Researcher: The target is a TrkA-N domain-containing protein from Clostridium, possibly just one domain of it.

Target sequence: MYNAIIGTGIFTKLLIENFIESNKNIILISNKDDLEKFKNDTSIIKKSLDIKNSKLIRYEILSKNYSKTIIYTDNDMLTLMLAESLKDIDNIYAIFNSKSINKLVTSNCNCLFIDEIFKKYFNEEIL

Starting antibody Fv: VH: EVQLVESGGGLVQPGGSLRLSCAASGFTFSDYKMHWVRQAPGKGLEWVAAIKASTGNTYYADSVKGRFTISADTSKNTAYLQMNSLRAEDTAVYYCSRSSSTGILDVWGQGTLVTVSS VL: DIQMTQSPSSLSASVGDRVTITCRASQDIFDLLAWYQQKPGKAPKLLIYSASTLQSGVPSRFSGSRSGTDFTLTISSLQPEDFATYYCQQYFEYPFTFGQGTKVEIK

Predicted starting complex, target first:
């Protein structure tokens, strides 16, 4: 059973490392240019899809039985568009860079906000 | 084993209201979406509404938006369709069905008849 | 919305005949198409999903195929119990939509 990561961002290598350290299978799904940055990572399956095409991504997720699907891109509007397209599907997680996007979320979601997590950790561990 | 049982159909005047129930058994209700599909006498199937039981997210056909409300009570393993402002064209047998995350309607109830007539 | 156009609207055939029903989607739905059988006074019954995958318990004389946005249900040797109305349905995106139905009559 595979977990899917849709898109890439500055923390994608860390996400991959966490999955591998937890002995989890992953597939990285993104456009060709994004995947080029991971060409030497032989520990994961890579699949080239146009992630701006939400219908194509929806088909991929509906036709494959991924355990968890994580949407994480360097563009919060793209992440939102993909999350909204998949909101009827189980085990979809969206990682946003900024909490400010939350005003645009129209449904219950498994949403994570990097800036909010950092702020919470900083308050708990430093202040 | 897996069963869906509709109830609550009947005769109602235009502008009236009716609530349908779909009692589910034999499966983990919260893992599934619940659907309503209707069929007017002598006509084809028309999808009406769905609810993702675990999140409460809802979906509607344009023909019923604003008049019908789908809901679910996971403690009773039951889906509901509240139908308001009923019209003659809402006359149909209403079927309840379930789907997994893929959207395939694999189990259907027996249907309950709703007649909207003066 | 995705329109499903089904043909023919009705047909008559003899026991043993090969029957073909077609369905066309107005947009790409990939292979996310199901076929249902409905007998008079009964709920629909799932026959095929993913365009060509046979549901458990469905006789092997039923098959489905896809060419682009054109989908076909085939009954290889029609039996008396196959008298029914058949519907295709897309489940790619909401609202889910059905074809208009094909009534199969046994001569």
């Amino acid at each position: 059973m595979y977990n899917a990561i849709i898109g890439t961002g500055i923390f994608t290598k860390l996400l991959i490392e966490n999955f591998i350290e937890s002995n989890k299978n992953i597939i990285l799904i993104s456009n060709k240019d994004d995947l080029e940055k991971f060409k030497n990572d032989t520990s994961i399956i890579k699949k080239s899809l146009d992630i701006k095409n939400s219908k194509l991504i929806r088909y991929e997720i509906l036709s494959k039985n991924y355990s968890k699907t994580i949407i994480y891109t360097d563009n919060d509007m793209l992440t939102l568009m993909l999350a909204e397209s998949l909101k009827d599907i189980d085990n979809i997680y969206a990682i946003f860079n900024s909490k400010s996007i939350n005003k645009l979320v129209t449904s219950n979601c498994n949403c994570l906000f990097i800036d909010e997590i950092f702020k919470k950790y900083f308050n708990e561990e430093i202040l | 084993e897996v069963q869906l049982v509709e109830s609550g159909g009947g005769l109602v005047q235009p502008g009236g209201s009716l609530r349908l129930s779909c009692a589910a058994s034999g499966f983990t209700f919260s893992d599934y979406k619940m659907h309503w599909v209707r069929q007017a006498p002598g006509k084809g199937l028309e999808w009406v509404a769905a609810i993702k039981a675990s999140t409460g997210n809802t979906y509607y056909a344009d023909s019923v938006k604003g008049r019908f409300t789908i809901s679910a009570d996971t403690s009773k393993n039951t889906a509901y369709l509240q139908m308001n402002s009923l019209r003659a064209e809402d006359t149909a047998v209403y079927y309840c069905s379930r789907s997994s995350s893929t959207g395939i309607l694999d189990v259907w109830g027996q249907g309950t008849l709703v007649t909207v007539s003066s | 919305d995705i329109q499903m156009t089904q043909s023919p609207s009705s047909l008559s055939a003899s026991v043993g005949d090969r029957v073909t029903i077609t369905c066309r989607a107005s947009q790409d739905i990939f292979d996310l198409l199901a076929w249902y059988q409905q007998k008079p006074g009964k709920a629909p019954k799932l026959l095929i999903y993913s365009a060509s995958t046979l549901q458990s318990g469905v006789p092997s004389r039923f098959s489905g195929s896809r060419s682009g946005t054109d989908f076909t249900l085939t009954i290889s040797s029609l039996q008396p119990e196959d008298f029914a109305t058949y519907y295709c349905q897309q489940y790619f995106e909401y609202p889910f939509t059905f074809g208009q139905g094909t009534k199969v009559e046994i001569k």

Modeller: Every structure here is computed, and every effect on binding comes from calculation rather than experiment.

Researcher: Numbering each chain sequentially, the first variant has serine in place of VH Tyr59 and proline in place of VH Thr102. How does it fare?

Modeller: It outperforms the starting design in silico and becomes the current lead. VH Tyr59, in CDR-H2, lies against target Asp88, whereas serine makes no lasting contact. In CDR-H3, threonine only grazes target Leu62, but proline packs against it. A nonpolar ring suits a leucine neighbour, though neither substitution can take the credit alone.

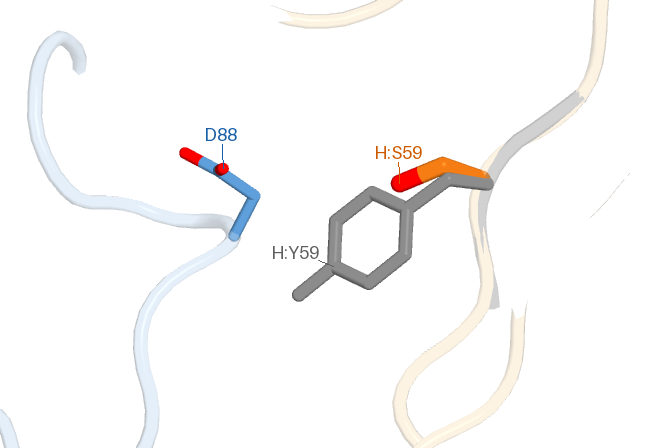
Serine in place of VH Tyr59 near target Asp88, with the old binder laid onto the new pose, the old side chain gray, the new one orange and target residues blue. In every panel, a dashed line is a polar contact in that particular model; only those that persist from model to model count as bonds in the text.

Researcher: What about isoleucine in place of VL Phe30, with leucine in place of VL Asp31?

Modeller: That underperforms the current lead by a wide margin in silico. In CDR-L1, Phe30 rests on Lys55, Leu56 and Tyr59 of a target helix, and Asp31 hydrogen-bonds to that tyrosine. The variant gives up both an aromatic ring and a hydrogen-bond acceptor, and has no reliable pose. Either loss could matter.

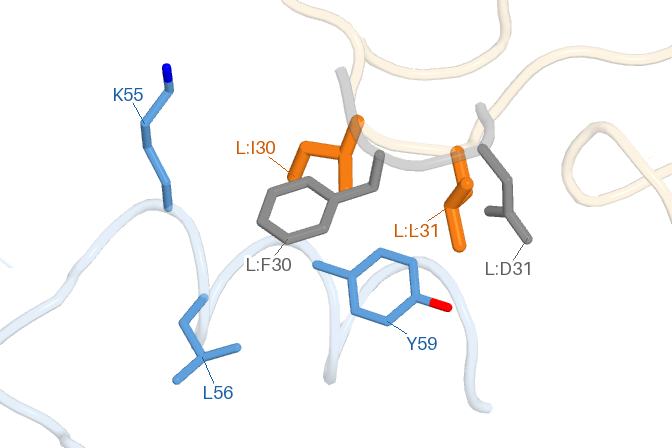
Isoleucine in place of VL Phe30 and leucine in place of VL Asp31, with target Lys55, Leu56 and Tyr59.

Researcher: And tyrosine in place of VL Phe92?

Modeller: In silico, it underperforms badly. Phe92, in CDR-L3, packs against target Lys55, Arg58 and Tyr59, and its backbone hydrogen-bonds to Arg58. With tyrosine, the binder cannot be placed confidently. The only addition is a hydroxyl, so the site may lack room or a polar partner for it.

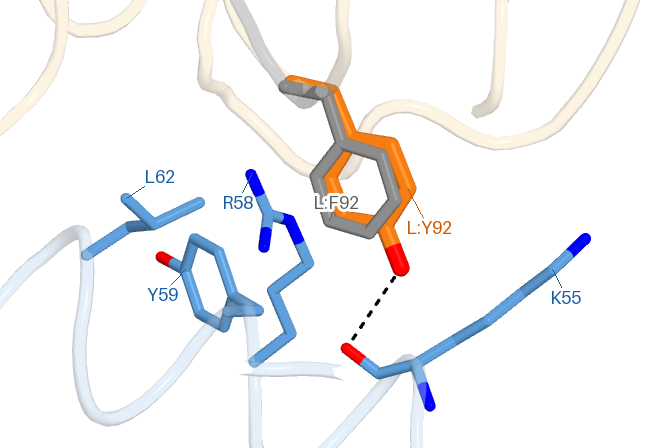
Tyrosine in place of VL Phe92, with target Lys55, Arg58, Tyr59 and Leu62.

Researcher: Next comes proline in place of VL Phe30, plus phenylalanine in place of VL Leu32.

Modeller: The pair heavily underperforms in silico. Leu32 normally sits against target Tyr59 and Leu62, beside the patch Phe30 covers. No dependable pose emerges. Proline removes a broad ring and constrains the backbone, while phenylalanine adds bulk, but their effects can't be separated here.

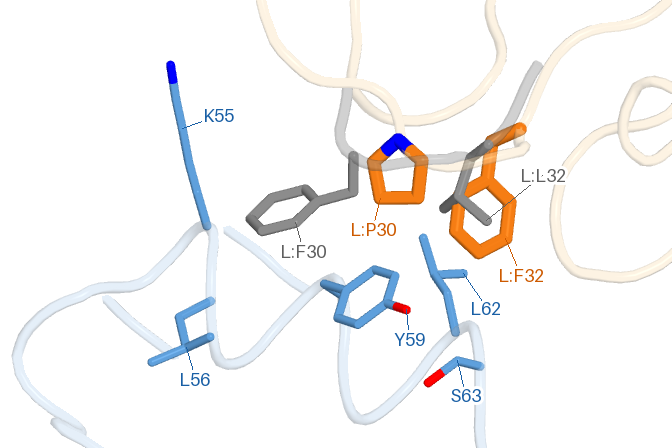
Proline in place of VL Phe30 and phenylalanine in place of VL Leu32, with target Lys55, Leu56, Tyr59, Leu62 and Ser63.

Researcher: How does leucine in place of VL Phe30 do alone?

Modeller: It greatly underperforms the current lead in silico, and its pose is uncertain. Leucine is hydrophobic too, so that property seems insufficient. The flat ring probably covers target Lys55, Leu56 and Tyr59 in a way a branched chain cannot.

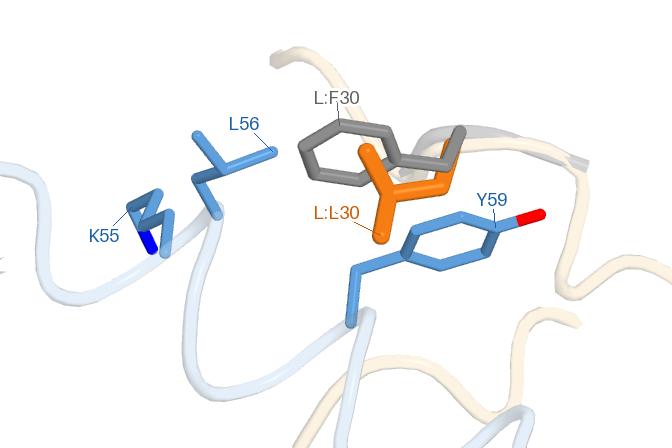
Leucine in place of VL Phe30, laid onto the earlier design's pose, with target Lys55, Leu56 and Tyr59.

Researcher: What happens with methionine in place of VL Phe92?

Modeller: This variant underperforms in silico. Methionine keeps the packing on target Lys55, Arg58 and Tyr59 and the backbone bond to Arg58. VH Thr55 and Asn57 even gain contacts around target Ser107 and Asn108. The contacts therefore don't explain the drop, though a flexible chain may fit less snugly than a rigid ring.

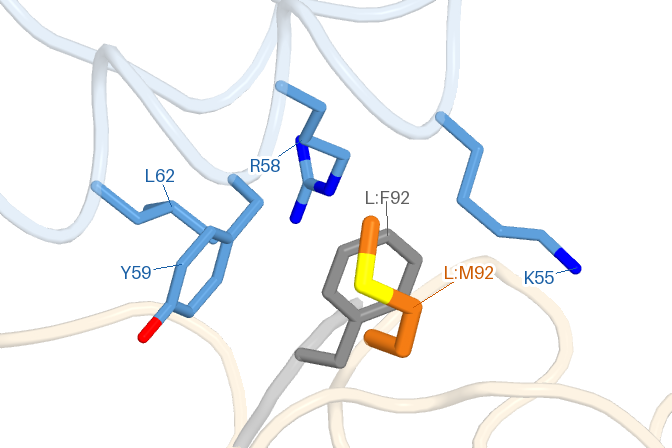
Methionine in place of VL Phe92, with target Lys55, Arg58, Tyr59 and Leu62.

Researcher: Take tyrosine in place of VH Lys52, together with methionine in place of VL Asp31.

Modeller: The result underperforms sharply in silico. Lys52, in CDR-H2, forms a salt bridge with Asp90 in a target loop, and VL Asp31 hydrogen-bonds to target Tyr59. The variant replaces both charged groups and yields no trustworthy pose, leaving it unclear which substitution does the damage.

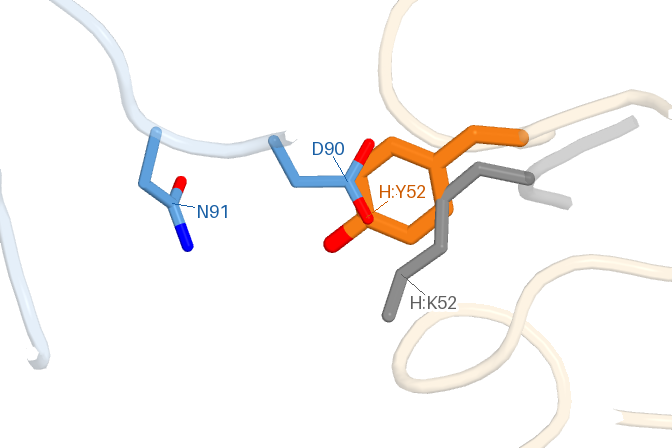
Tyrosine in place of VH Lys52, with target Asp90 and Asn91.

Researcher: And serine in place of VH Lys52?

Modeller: Serine outperforms lysine in silico, and this variant becomes the current lead. The salt bridge to target Asp90 gives way to a hydrogen bond, and VH Thr55 now packs on Asp90, although VH Asn57 loses its bond to the backbone of target Lys87. A short hydroxyl side chain may let the loop settle closer to the aspartate. Positive charge appears unnecessary here.

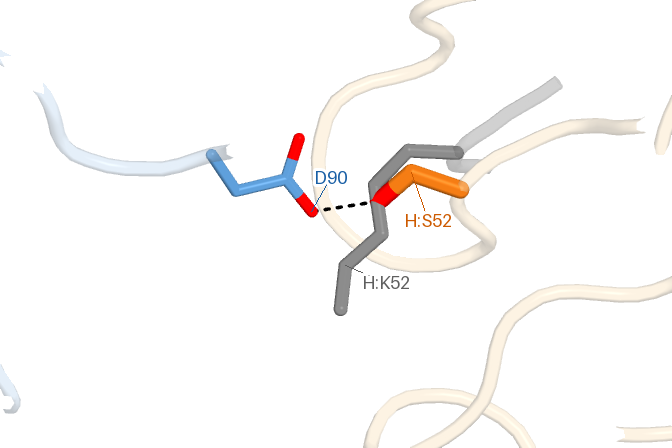
Serine in place of VH Lys52, with target Asp90.

Researcher: Now glutamine in place of VL Phe30, and isoleucine in place of VL Leu32?

Modeller: Together they underperform the current lead severely in silico. With no credible pose, their contacts with the target helix can't be assessed. Glutamine puts a polar amide where the ring meets target Leu56 and Tyr59, which could be enough, but isoleucine's different branching may contribute.

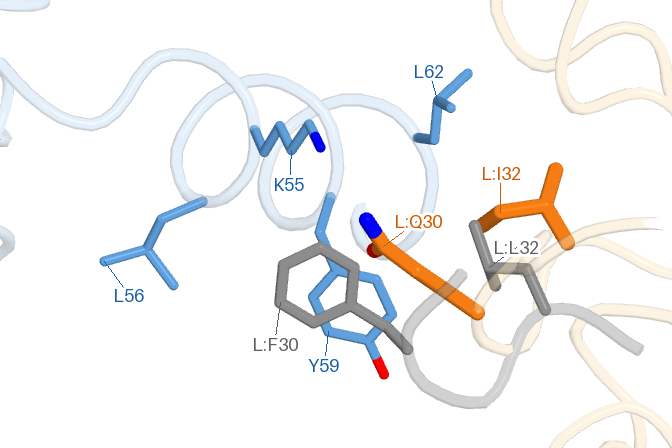
Glutamine in place of VL Phe30 and isoleucine in place of VL Leu32, with target Lys55, Leu56, Tyr59 and Leu62.

Researcher: How about serine in place of VH Asn57, combined with tyrosine in place of VL Phe92?

Modeller: In silico, this combination underperforms by a long way. Asn57 hydrogen-bonds to target Asp90, which the shorter serine hardly reaches. VL Tyr92 keeps its packing and backbone bond with target Arg58, but loses target Lys55 and Tyr59. Since that tyrosine is costly alone in the earlier lead, the serine's share is unknown.

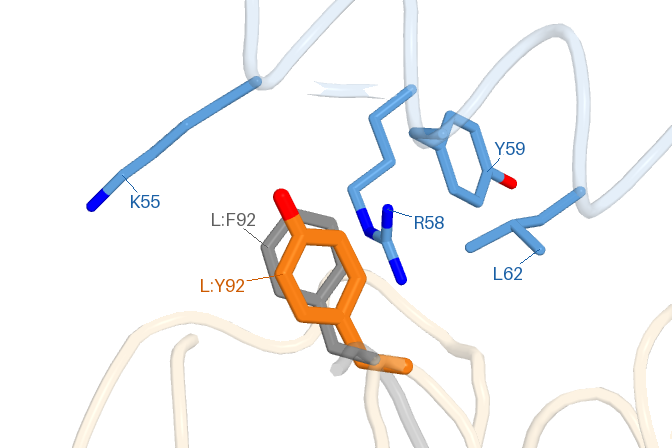
Tyrosine in place of VL Phe92, with target Lys55, Arg58, Tyr59 and Leu62.

Researcher: What does phenylalanine in place of VL Leu32 do by itself?

Modeller: It underperforms leucine in silico. The ring still packs on target Tyr59 and Leu62, and VL Phe92 gains contact with Leu62. However, VL Phe30 loses target Lys55 and Leu56, and VL Asp31 loses its hydrogen bond to Tyr59. The extra bulk seems to displace its CDR-L1 neighbours.

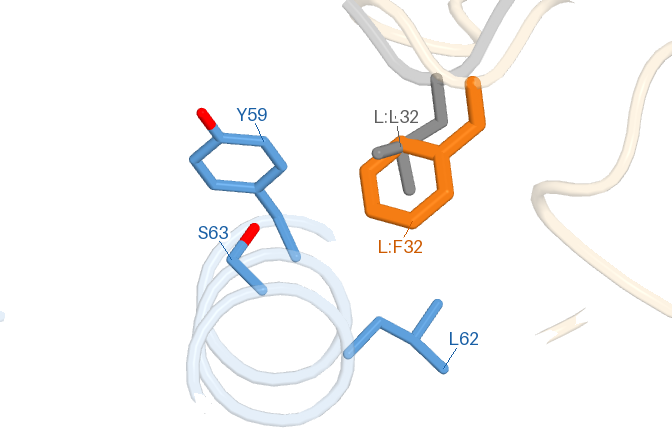
Phenylalanine in place of VL Leu32, with target Tyr59, Leu62 and Ser63.

Researcher: And glycine in place of VH Ser101?

Modeller: It roughly matches the current lead in silico and isn't carried forward. Ser101, in CDR-H3, hydrogen-bonds to the backbone of target Leu62 and rests against Asn65. Glycine holds neither contact, and VH Pro102 stops packing on Leu62. These contacts apparently contribute little overall.

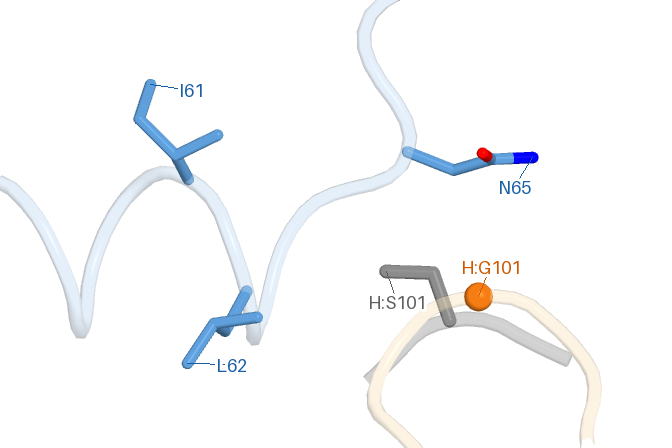
Glycine in place of VH Ser101, with target Ile61, Leu62 and Asn65.

Researcher: What of aspartate in place of VL Phe92?

Modeller: Aspartate underperforms drastically in silico, leaving no convincing pose. Target Lys55 and Arg58 might seem to invite a negative charge, but their side chains also have long nonpolar stretches. Those and target Tyr59 probably need the covering that a ring provides.

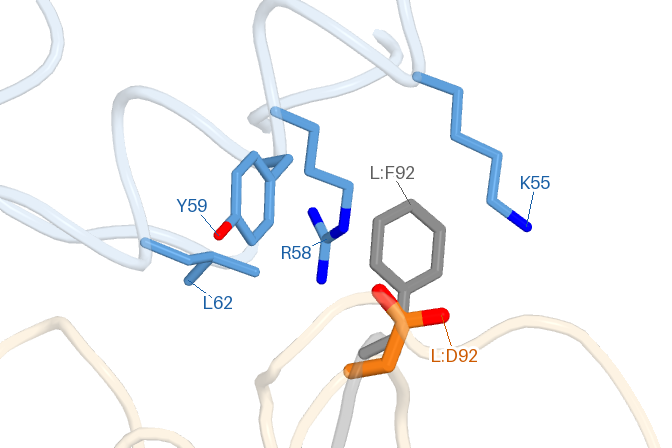
Aspartate in place of VL Phe92, with target Lys55, Arg58, Tyr59 and Leu62.

Researcher: Then asparagine in place of VL Asp31?

Modeller: The two are about level in silico, so aspartate stays. Asparagine keeps the hydrogen bond to target Tyr59, though not the packing against it. That suggests a neutral polar partner serves as well as a charged one.

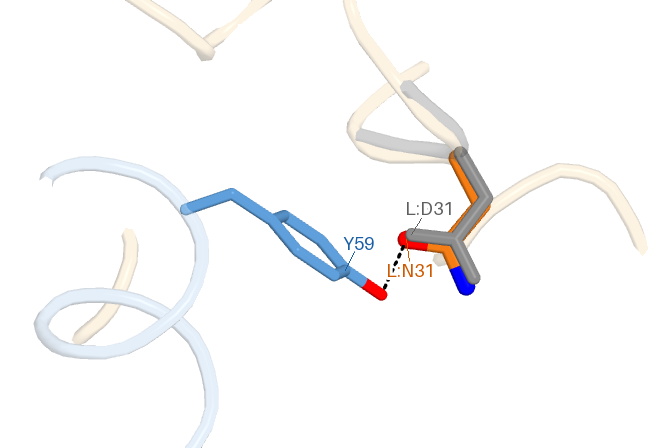
Asparagine in place of VL Asp31, with target Tyr59.

Researcher: What about isoleucine in place of VL Phe30, without a second substitution?

Modeller: It underperforms the current lead by a large margin in silico. The pose is unreliable even with VL Asp31 intact. As with leucine, a branched chain seems unable to replace the ring against target Lys55, Leu56 and Tyr59.

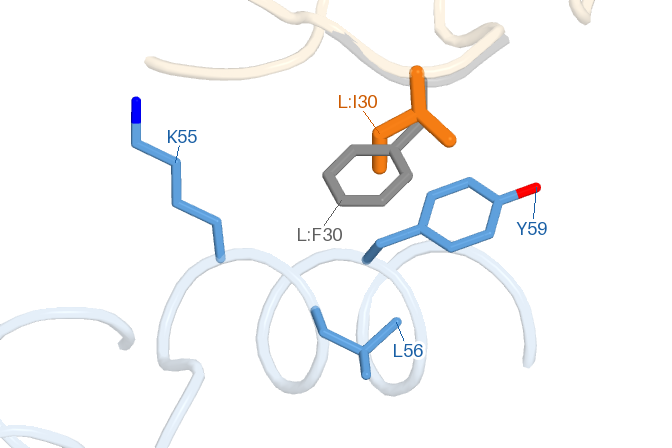
Isoleucine in place of VL Phe30, laid onto the earlier design's pose, with target Lys55, Leu56 and Tyr59.

Researcher: How does glutamine in place of VH Gly103 compare?

Modeller: This one outperforms in silico and becomes the current lead. Glycine has no stable target contact, glutamine only brushes target Leu62, and VH Pro102 loses its packing there. The contacts don't account for the gain. Replacing glycine may steady CDR-H3, but that is conjecture.

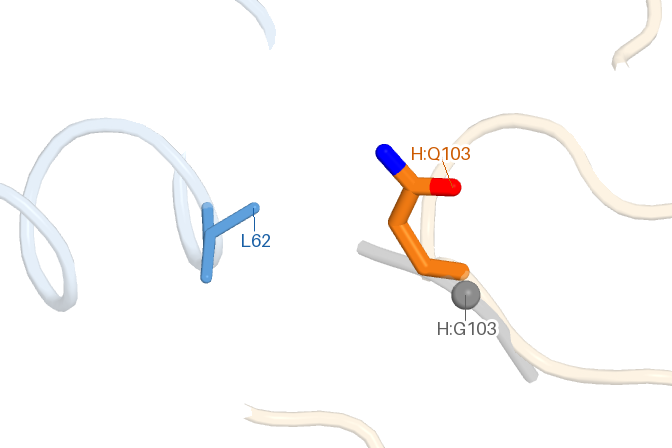
Glutamine in place of VH Gly103, with target Leu62.

Researcher: And alanine in place of VH Ser52, with valine in place of VL Phe30?

Modeller: That variant underperforms steeply in silico and has no well-defined pose. Alanine lacks the hydroxyl that bonds to target Asp90, and valine is much smaller than the ring on the target helix. Earlier results make valine a likely cause, but alanine's effect isn't isolated.

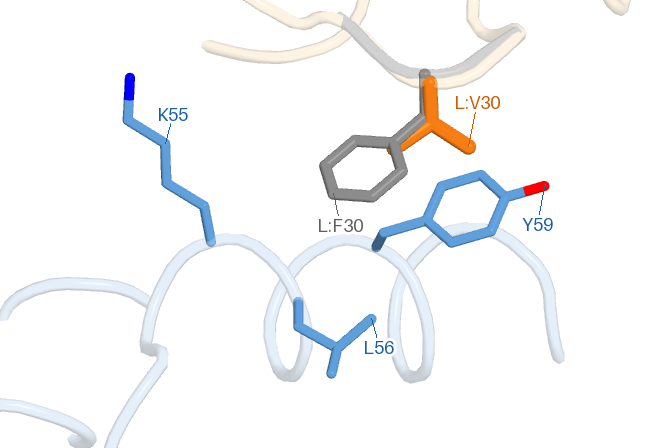
Valine in place of VL Phe30, laid onto the earlier design's pose, with target Lys55, Leu56 and Tyr59.

Researcher: Which design is best overall?

Modeller: The one carrying VH Ser52, Ser59, Pro102 and Gln103, with VL unchanged. It far outperforms the starting design in silico, and its predicted interface is moderately confident.

Final sequence: VH: EVQLVESGGGLVQPGGSLRLSCAASGFTFSDYKMHWVRQAPGKGLEWVAAISASTGNTSYADSVKGRFTISADTSKNTAYLQMNSLRAEDTAVYYCSRSSSPQILDVWGQGTLVTVSS VL: DIQMTQSPSSLSASVGDRVTITCRASQDIFDLLAWYQQKPGKAPKLLIYSASTLQSGVPSRFSGSRSGTDFTLTISSLQPEDFATYYCQQYFEYPFTFGQGTKVEIK

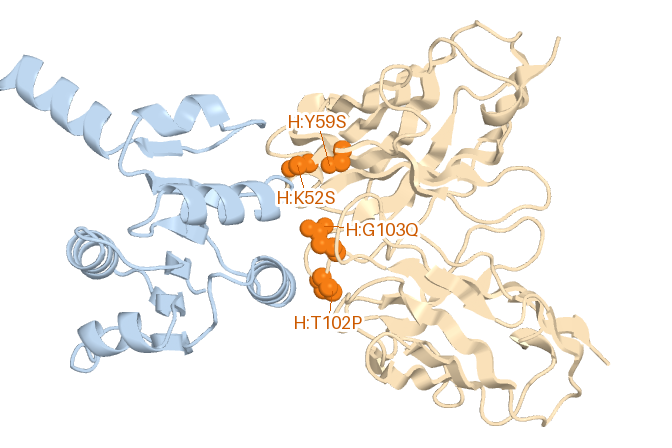
The whole final complex, with the target pale blue, the binder pale orange and side chains that differ from the start as orange spheres.

Researcher: So what does this target want from a binder?

Modeller: The predictions favor phenylalanine at VL positions 30 and 92, covering the target helix at Lys55, Leu56, Arg58 and Tyr59. They prefer leucine to a bulkier ring at VL 32, against target Tyr59 and Leu62, and accept aspartate or asparagine at VL 31 to hydrogen-bond with that tyrosine.

At the target's acidic loop, they favor a small hydroxyl side chain at VH 52, which joins VH Thr55 in bonding to Asp90. VH Lys33 and VL Tyr94 engage target Asp88, and VL Gln27 bonds to target Lys55, though these three and Thr55 are never varied. Glutamine at VH 103 and the pairing of VH Ser59 with Pro102 are also favored, for less clear reasons.

Above all, the predictions argue against trading either VL phenylalanine for an aliphatic or polar residue, or even adding a hydroxyl to VL Phe92.